An exposed strand edge, a polar loop and a patch of mixed charge make different chemical demands: a binder must pair backbone groups, cover nonpolar side chains and place its own charges against suitable partners. This site on a DUF1735 domain-containing protein from Cytophagales presents all three to a 78-residue minibinder.

Target sequence: MKKLLPYSLLLGIMLLATACFKDLEITYDGPAQVEFETAVRSNPAVGLTFPLVASANSVTLAPTLTTQLNLVGPQRNSELRVKVLVEPTLTTTGANTYTLVNNGEVVIPANSSVGSLSIAVSRASSTTAPIRNLVLTLDSTSTEYKANTNYKRIGFTIRN

Starting binder sequence: GKYKYIILDKDKVEIFKEDDDILIYAAWVKDQNGREYFVLFVKDKKTKKVIPQSVPDGKISKEDALRRGKARKKIFEQ

A model of the two together, with the target as the first chain:
Amino acid sequence: MKKLLPYSLLLGIMLLATACFKDLEITYDGPAQVEFETAVRSNPAVGLTFPLVASANSVTLAPTLTTQLNLVGPQRNSELRVKVLVEPTLTTTGANTYTLVNNGEVVIPANSSVGSLSIAVSRASSTTAPIRNLVLTLDSTSTEYKANTNYKRIGFTIRN
Amino acid sequence: GKYKYIILDKDKVEIFKEDDDILIYAAWVKDQNGREYFVLFVKDKKTKKVIPQSVPDGKISKEDALRRGKARKKIFEQ
């Protein structure tokens, strides 16, 4: 009594192995996109299309905030420079309440998918000063990346 | 342009969600430059288009993967 696999079963196994190799290959042909991680993770604030994050500044605390940028798409062989801009029509905080480190330029290094922006926030002028918004947006004029329309903005609340 | 990945081990693919519209999964891959890293893929099952994002630290939680899947689904709907 022979216990050999039939040729049709063995041939079927070989065809499945060939299909598995094809299924293992993935291609991407879209643009590189950039987004704020916080915009992806957080729901928009009530009445806005982007989230608000408290800076938690006070009369005694001038915090340095960090916020992560993501590259969506393949990693690059060279760095990607991304400009972060203050959105002037949505920003209500005084210009002296914040400073974008490196004038808002963020580097996503080669062989990476993340970069970080630092924002220096001033002390509050008083414990009763108004809380106002700093709104940041990704520069969408670059030819090297597309700012993701849904995730290109975040806001920070700052006690002025 | 077209960029290629090869999944290193199909048995180590982590599937976070699959329905009729979308597949969300992560895998260790080799890219066309020979580099190996961990990538979250979101696939539109109707068009078969895939959006990749490499993941620092070689892991992602289900909650994070689902949140990113919703974000990429909006791109497919445009």
């Amino acid at each position: 009594m022979k216990k050999l696999l039939p040729y049709s079963l063995l041939l079927g196994i070989m065809l499945l192995a060939t299909a598995c190799f094809k299924d293992l290959e993935i291609t991407y042909d879209g643009p590189a996109q950039v987004e704020f991680e916080t915009a992806v993770r957080s729901n928009p604030a009530v009445g806005l299309t982007f989230p608000l994050v408290a800076s938690a500044n006070s009369v005694t605390l001038a915090p340095t905030l960090t916020t992560q940028l993501n590259l969506v798409g393949p990693q690059r062989n060279s760095e990607l420079r991304v400009k972060v801009l203050v959105e002037p029509t949505l920003t209500t905080t005084g210009a002296n309440t914040y400073t974008l480190v490196n004038n808002g330029e963020v580097v996503i290094p080669a062989n990476s998918s993340v970069g970080s922006l630092s924002i220096a926030v001033s002390r509050a002028s008083s414990t009763t000063a108004p809380i106002r918004n700093l709104v940041l947006t990704l520069d969408s004029t670059s030819t090297e990346y597309k700012a993701n329309t849904n995730y290109k903005r975040i806001g920070f609340t700052i006690r002025n | 342009g077209k960029y290629k990945y090869i999944i290193l081990d199909k048995d180590k693919v982590e599937i976070f969600k699959e329905d009729d519209d979308i597949l969300i999964y992560a895998a260790w891959v080799k890219d066309q430059n020979g580099r190996e890293y961990f990538v979250l893929f979101v696939k539109d099952k109707k068009t078969k288009k895939v959006i990749p994002q490499s993941v620092p630290d070689g892991k992602i939680s289900k909650e994070d993967a689902l949140r990113r899947g919703k974000a990429r689904k909006k791109i497919f709907e445009q």

All structures and binding effects here are model predictions, and experiments might show otherwise. Each mutant is built on and compared with the working design, the best binder so far.

## Mutant 1

The mutation p.Arg68Lys alters a binder helix residue that forms a salt bridge with target Glu37 and lies near the like-charged target Arg41. In short, the prediction is little change, and the starting binder remains the working design. Lys68 keeps the bridge, suggesting that either cation serves.

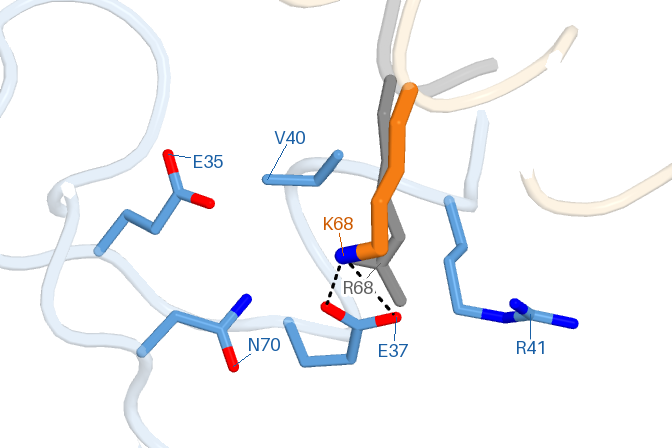
The site of p.Arg68Lys, with the old side chain gray, the new one orange and target residues including Glu37 and Arg41 blue. Here and below, any dashes link polar atoms that lie close in one sampled model; a bond that most other predictions lack is treated as absent in the text.

## Mutant 2

This mutant combines p.Asn33Ile, p.Arg35Lys, p.Val50Ile and p.Gln53Leu. Binder loop residue Asn33 hydrogen-bonds to target Asn77, and Arg35 in strand 4 to target Asn77 and Asn111. In binder strand 5, Val50 rests on target Ile26 and Gln53 makes only glancing contact.

With these mutations, the complex is predicted to form far less readily. Both bonds to Asn77 disappear, as does the backbone bond between binder Pro52 and target Gly73, while Ile50 still meets Ile26. The polar losses may be responsible, but no single mutation can be blamed.

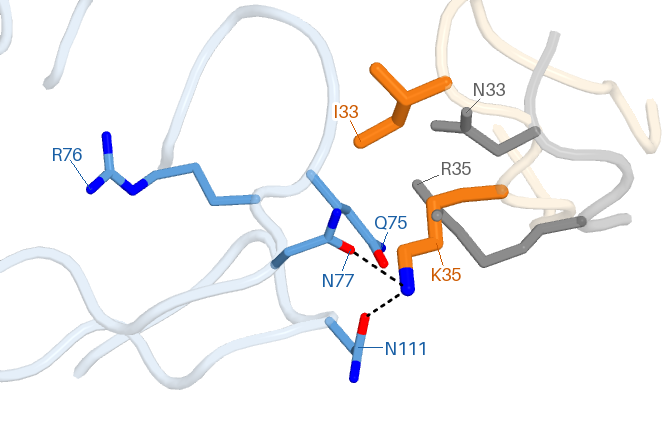
The sites of p.Arg35Lys and p.Asn33Ile beside target Gln75, Arg76, Asn77 and Asn111.

## Mutant 3

In binder strand 1, p.Tyr3Arg replaces a residue that pairs with the backbone of target Tyr28 and lies against target Pro74. The mutant is predicted to underperform the working design by a wide margin. Arg3 keeps both interactions, so the contacts do not explain the drop; an aromatic ring may simply cover proline better than a flexible cation.

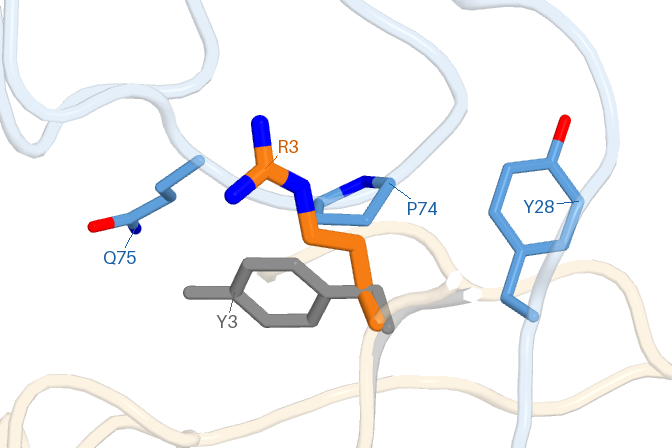
The site of p.Tyr3Arg with target Tyr28, Pro74 and Gln75.

## Mutant 4

In the binder helix, p.Arg67Ile replaces an arginine that leans on target Val40 and Arg41 and hydrogen-bonds to target Asn43 and the Arg41 backbone. Predicted binding improves, and this mutant becomes the working design.

Ile67 gives up the hydrogen bonds and keeps only the packing against Arg41. Elsewhere, binder Tyr3 gains packing against target Tyr28, and binder Pro56 leaves target Val114. Isoleucine plausibly covers the nonpolar part of Arg41 without bringing another positive charge near it.

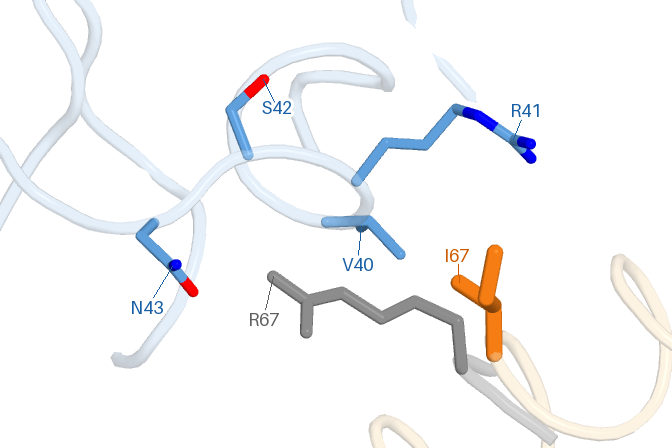
The site of p.Arg67Ile with target Val40, Arg41, Ser42 and Asn43.

## Mutant 5

Here p.Arg35Lys, p.Glu36Lys, p.Ser54Ala and p.Arg68Lys come together. Binder Arg35 hydrogen-bonds to target Asn77, Asn111 and the backbone of Gln75 and Arg76, while Glu36 has no stable partner. Binder Ser54 bonds to target Gln75 and Ser113, and Arg68 pairs with target Glu37. The computed effect on binding is favorable, and all four mutations join the working design.

Lys35 retains the asparagine bonds and lies along Gln75, Lys36 stays free, Ala54 loses the serine's bonds, and Lys68 keeps its bridge. New hydrogen bonds join binder Gly1 to target Gly30 and binder Tyr5 to target Gly73, while binder Asp31 meets target Pro74 and binder Pro52 releases Gly73. The gain may come from this reseating, though no mutation's share is isolated.

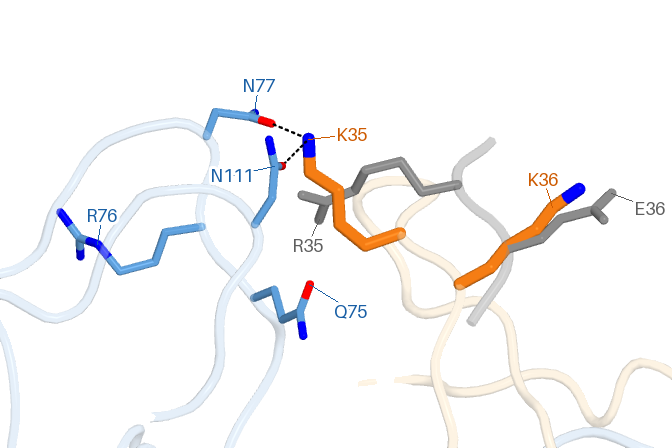
The sites of p.Arg35Lys and p.Glu36Lys with target Gln75, Arg76, Asn77 and Asn111.

## Mutant 6

The binder helix mutation p.Arg72Gln replaces a residue that forms a salt bridge with target Glu35 and touches target Val40. Put briefly, worse binding is expected. Gln72 only grazes target Val72, suggesting that a shorter, neutral side chain cannot replace the ion pair.

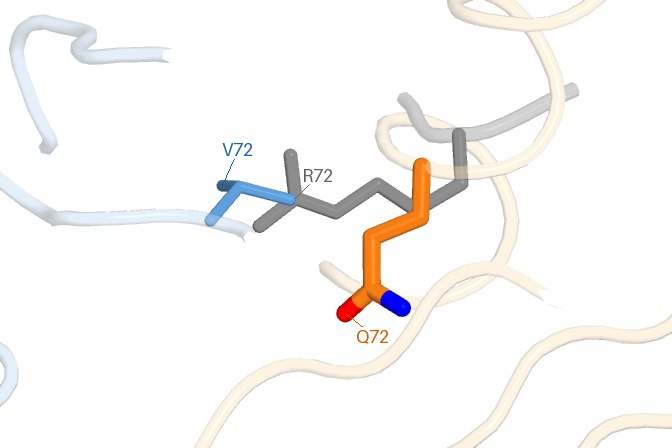
The site of p.Arg72Gln near target Val72, with the old binder superimposed on the new pose.

## Mutant 7

This mutant carries p.Lys4Val, p.Gln32Ala, p.Lys68Val and p.Arg72Ser. Binder Lys4, Lys68 and Arg72 pair with target Glu25, Glu37 and Glu35, respectively, and binder Gln32 touches target Pro74. The modelled complex forms much less readily.

All three salt bridges and the Gln32 contact vanish. Val4 still touches Glu25 and Val68 meets target Val40 and Arg41, but such packing apparently cannot make up for the lost charge pairing.

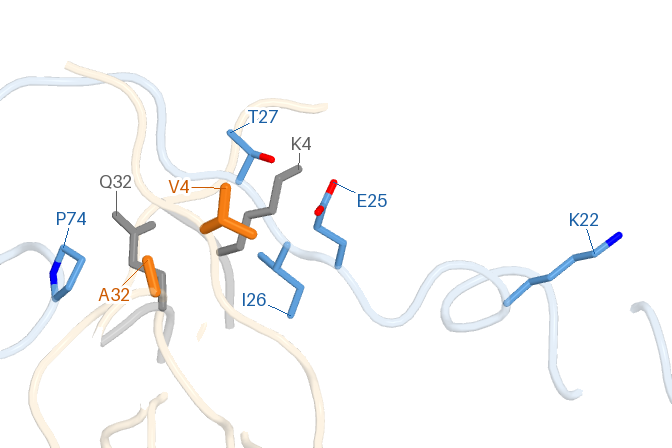
The sites of p.Lys4Val and p.Gln32Ala with target residues including Glu25, Thr27 and Pro74.

## Mutant 8

Late in the binder helix, p.Ile75Leu changes a residue resting against target Tyr151. In the prediction, this mutant falls behind the working design. Leu75 contacts target Gln33 instead. Since the two side chains are isomers, the fit against the tyrosine probably depends on branching as well as hydrophobicity.

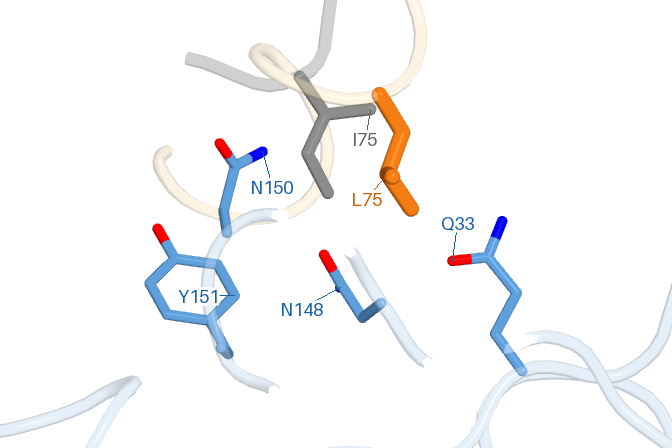
The site of p.Ile75Leu with target Gln33, Asn148, Asn150 and Tyr151.

## Mutant 9

The mutations are p.Tyr3His, p.Lys4Glu, p.Ile67Val and p.Lys74Ile. Binder Tyr3 now nestles against target Tyr28, Pro31 and Pro74, and Lys4 pairs with target Glu25. Binder Ile67 contacts target Arg41, while Lys74 skims target Pro44 and Tyr151. Predicted binding deteriorates sharply.

His3 keeps its backbone pairing but packs only against Pro74, and Glu4 loses the bridge, touching target Thr27 instead. Val67 meets target Val40 and Arg41, and Ile74 stays marginal. The smaller ring and reversed charge in strand 1 are plausible, unseparated causes.

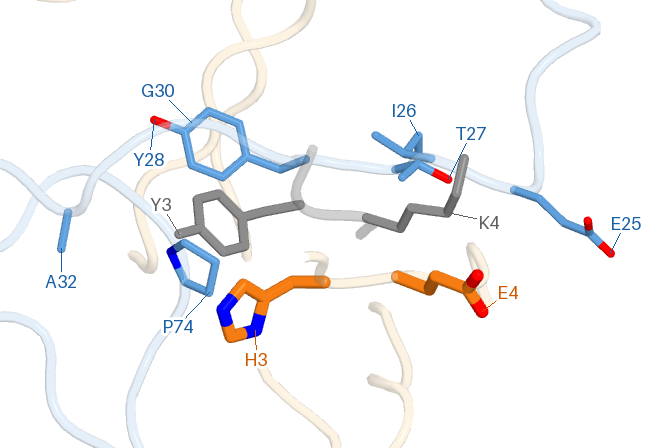
The sites of p.Tyr3His and p.Lys4Glu with target residues including Glu25, Thr27, Tyr28 and Pro74.

## Mutant 10

This mutant joins p.Val50Ala, p.Gln53Met, p.Asp64Glu and p.Ala71Val. Binder Val50 covers target Ile26, Gln53 hydrogen-bonds to target Glu37, and Asp64 pairs with target Arg41. Binder Ala71 touches target Val40 and bonds through its backbone to target Tyr151. The predicted effect is strongly detrimental.

Ala50 scarcely reaches Ile26, and Met53 has no lasting contact. Glu64 keeps its bridge but approaches the like-charged Glu37, while Val71 meets Val40 and Tyr151 without the backbone bond. Thinner packing, lost bonds and repulsion could all contribute.

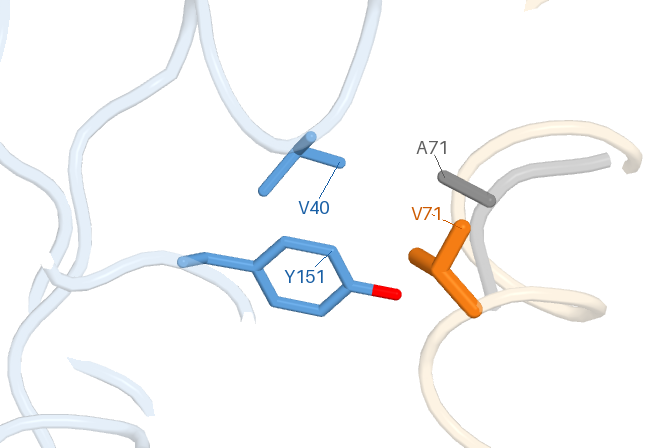
The site of p.Ala71Val with target Val40 and Tyr151.

## Mutant 11

Here the mutations are p.Tyr5Phe, p.Lys35Asn, p.Ala71Pro and p.Ile75Ala. Binder Tyr5 bonds to the backbone of target Ile26 and Gly73, and Lys35 to target Asn77 and Asn111. Binder Ala71 contacts target Val40 and Tyr151, and Ile75 also rests on that tyrosine. In brief, the model expects weaker binding.

Phe5 keeps the strand pairing and touches target Gly73 and Pro74, but lacks the hydroxyl for the Gly73 bond. Asn35 retains only Asn111, Pro71 only its bond to Tyr151, and Ala75 leaves Tyr151. Several small losses may add up.

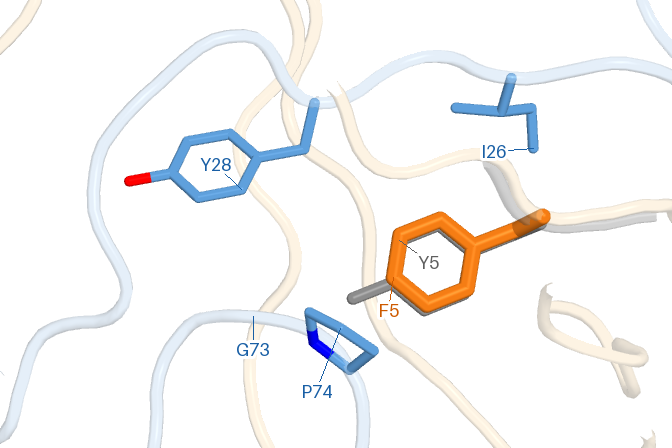
The site of p.Tyr5Phe with target Ile26, Tyr28, Gly73 and Pro74.

## Mutant 12

This mutant comprises p.Lys35Asn, p.Lys36Glu, p.Tyr37Gln and p.Arg72Met. Binder Lys35 engages target Gln75, Asn77 and Asn111, Lys36 has no regular partner, Tyr37 lies on target Gln75 and bonds to its backbone, and Arg72 pairs with target Glu35. The complex is expected to form less readily.

Asn35, Gln37 and Met72 merely brush the target, and Glu36 remains free. The cost probably reflects a looser hold on the polar loop, the missing salt bridge, or both.

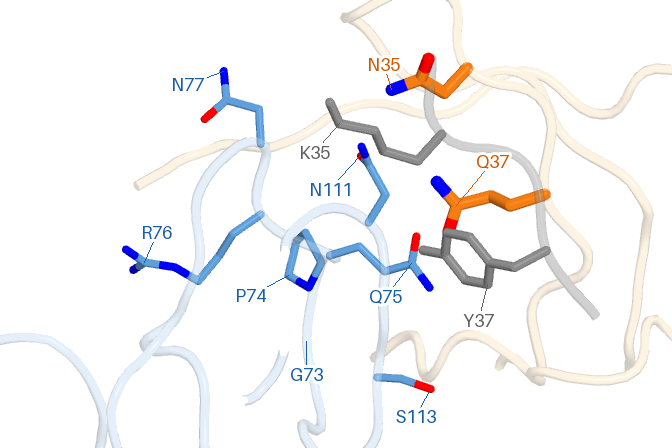
The sites of p.Lys35Asn and p.Tyr37Gln with target residues including Gln75, Asn77 and Asn111.

## Mutant 13

With p.Tyr3Gln, an amide replaces the binder ring lying against target Tyr28, Pro31 and Pro74. As modelled, the mutant underperforms the working design. Gln3 preserves the backbone pairing and Pro74 contact but loses the other packing. Since a neutral replacement also falls short, arginine's charge is unlikely to be the whole explanation in mutant 3.

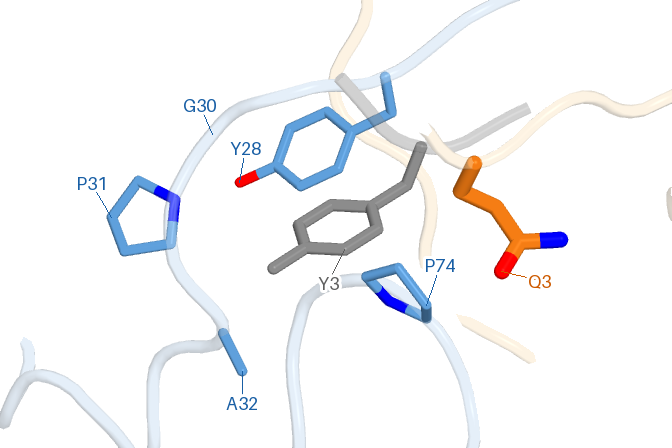
The site of p.Tyr3Gln with target residues including Tyr28, Pro31 and Pro74.

## Mutant 14

The mutations are p.Lys2Leu, p.Lys35Arg, p.Lys43Phe and p.Gln78Ala. Binder Lys2 lies across target Thr27 and Asp29, and Lys35 engages target Gln75, Asn77 and Asn111. Binder Lys43 has no persistent contact, and Gln78 hydrogen-bonds to target Asn150. Computed binding declines.

Leu2 keeps only Asp29, Arg35 holds both asparagines but leaves Gln75, Phe43 finds no partner, and Ala78 loses its bond. Any of these losses might matter.

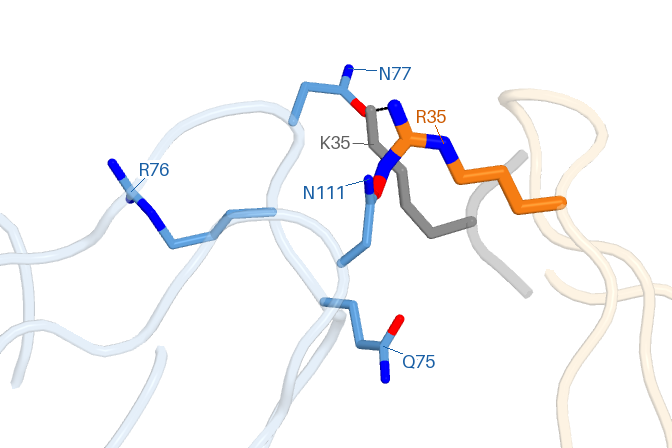
The site of p.Lys35Arg with target Gln75, Arg76, Asn77 and Asn111.

## Mutant 15

At the binder's amino terminus, p.Gly1Asp changes a residue whose backbone bonds to target Gly30. The predicted effect is about neutral, and the working design keeps glycine. Asp1 makes the same bond, presumably because it requires no particular side chain.

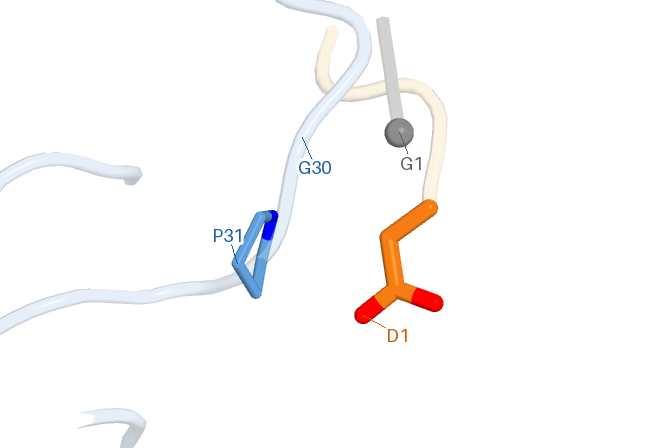
The site of p.Gly1Asp with target Gly30 and Pro31.

## Mutant 16

In binder strand 3, p.Asp31Lys reverses the charge of a residue that touches target Pro74 and hydrogen-bonds to the backbone of target Gln75. The prediction, in short, is much worse binding.

Lys31 bonds to target Asn111 instead, and binder strand 1 loses contacts with target Glu25, Tyr28 and Gly30. A short hydrogen-bond acceptor seems to suit this loop's backbone better than a long donor.

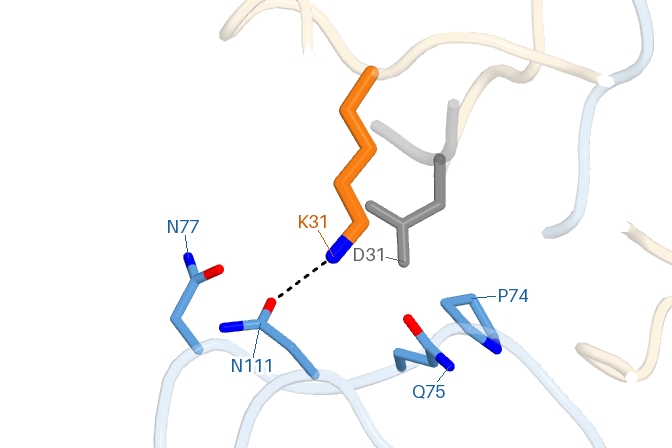
The site of p.Asp31Lys with target Pro74, Gln75, Asn77 and Asn111.

## Mutant 17

In binder strand 4, p.Phe41Tyr adds a hydroxyl to a ring that sits against target Ile26. The complex is predicted to form far less readily.

Tyr41 still meets Ile26, but binder Gly1 and Tyr5 lose their bonds to target Gly30 and Gly73. The local contact leaves the large penalty unexplained; the hydroxyl may be hard to accommodate in a nonpolar cluster.

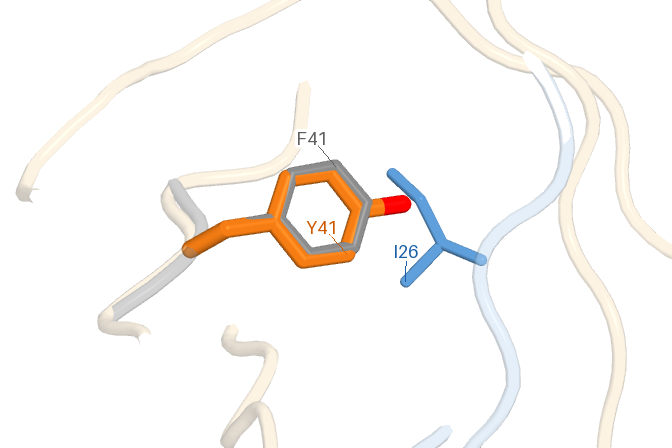
The site of p.Phe41Tyr beside target Ile26, with the old binder superimposed on the new pose.

## Mutant 18

This mutant combines p.Tyr3Lys, p.Ile7Val, p.Phe41Gln and p.Ala71Val. Binder Tyr3 contacts target Tyr28, Pro31 and Pro74, Ile7 pairs with target Leu24 and joins Phe41 against target Ile26, and Ala71 meets target Val40 and Tyr151. Its predicted standing is far below the working design.

No reliable bound arrangement emerges, so new contacts cannot be assigned. Reducing nonpolar cover at several points along the target strand is a possible cause.

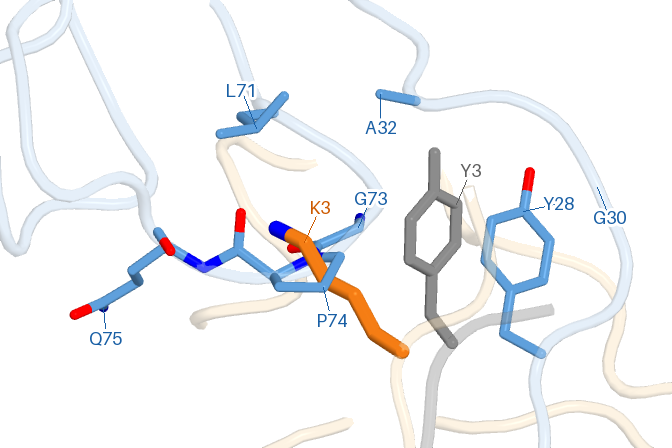
The site of p.Tyr3Lys with target residues including Tyr28 and Pro74, the mutant being superimposed on the earlier design's pose.

## The resulting design

The best design is mutant 5, carrying p.Arg67Ile from mutant 4 together with p.Arg35Lys, p.Glu36Lys, p.Ser54Ala and p.Arg68Lys. It is predicted to bind far better than the starting binder, with a confidently modelled interface.

Final binder sequence: GKYKYIILDKDKVEIFKEDDDILIYAAWVKDQNGKKYFVLFVKDKKTKKVIPQAVPDGKISKEDALIKGKARKKIFEQ

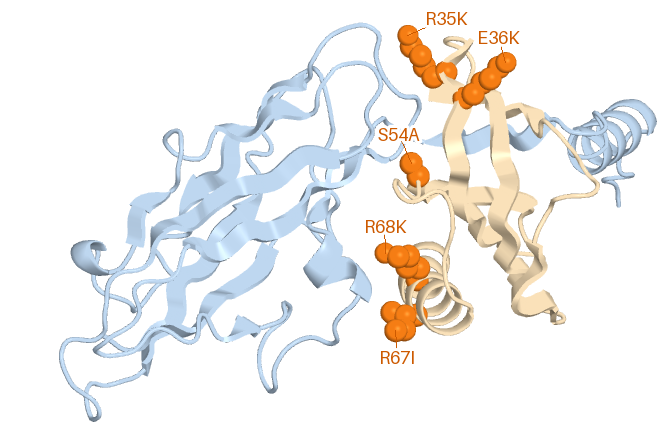
The whole final complex, with the target pale blue, the binder pale orange and side chains that differ from the start as orange spheres.

The predictions favor a binder whose first strand pairs with the target backbone from Leu24 to Gly30. Binder Tyr3 covers target Tyr28, Pro31 and Pro74, while binder Ile7, Tyr25, Phe41 and Val50 surround target Ile26. At the target's polar loops, they favor aspartate at binder position 31, with Tyr5, Lys35 and Tyr37 as further hydrogen-bond partners, although those three are tested only in combinations.

Along the binder helix, the favored pattern is Ile67 against target Arg41, either lysine or arginine at 68 for target Glu37, Arg72 for target Glu35, and Ile75 against target Tyr151. The bridges from binder Lys4 to target Glu25 and binder Asp64 to target Arg41 have less direct support. In the binder, the predictions argue against flexible polar residues at position 3, lysine at 31, a hydroxyl on the ring at 41, a neutral residue at 72 and leucine at 75.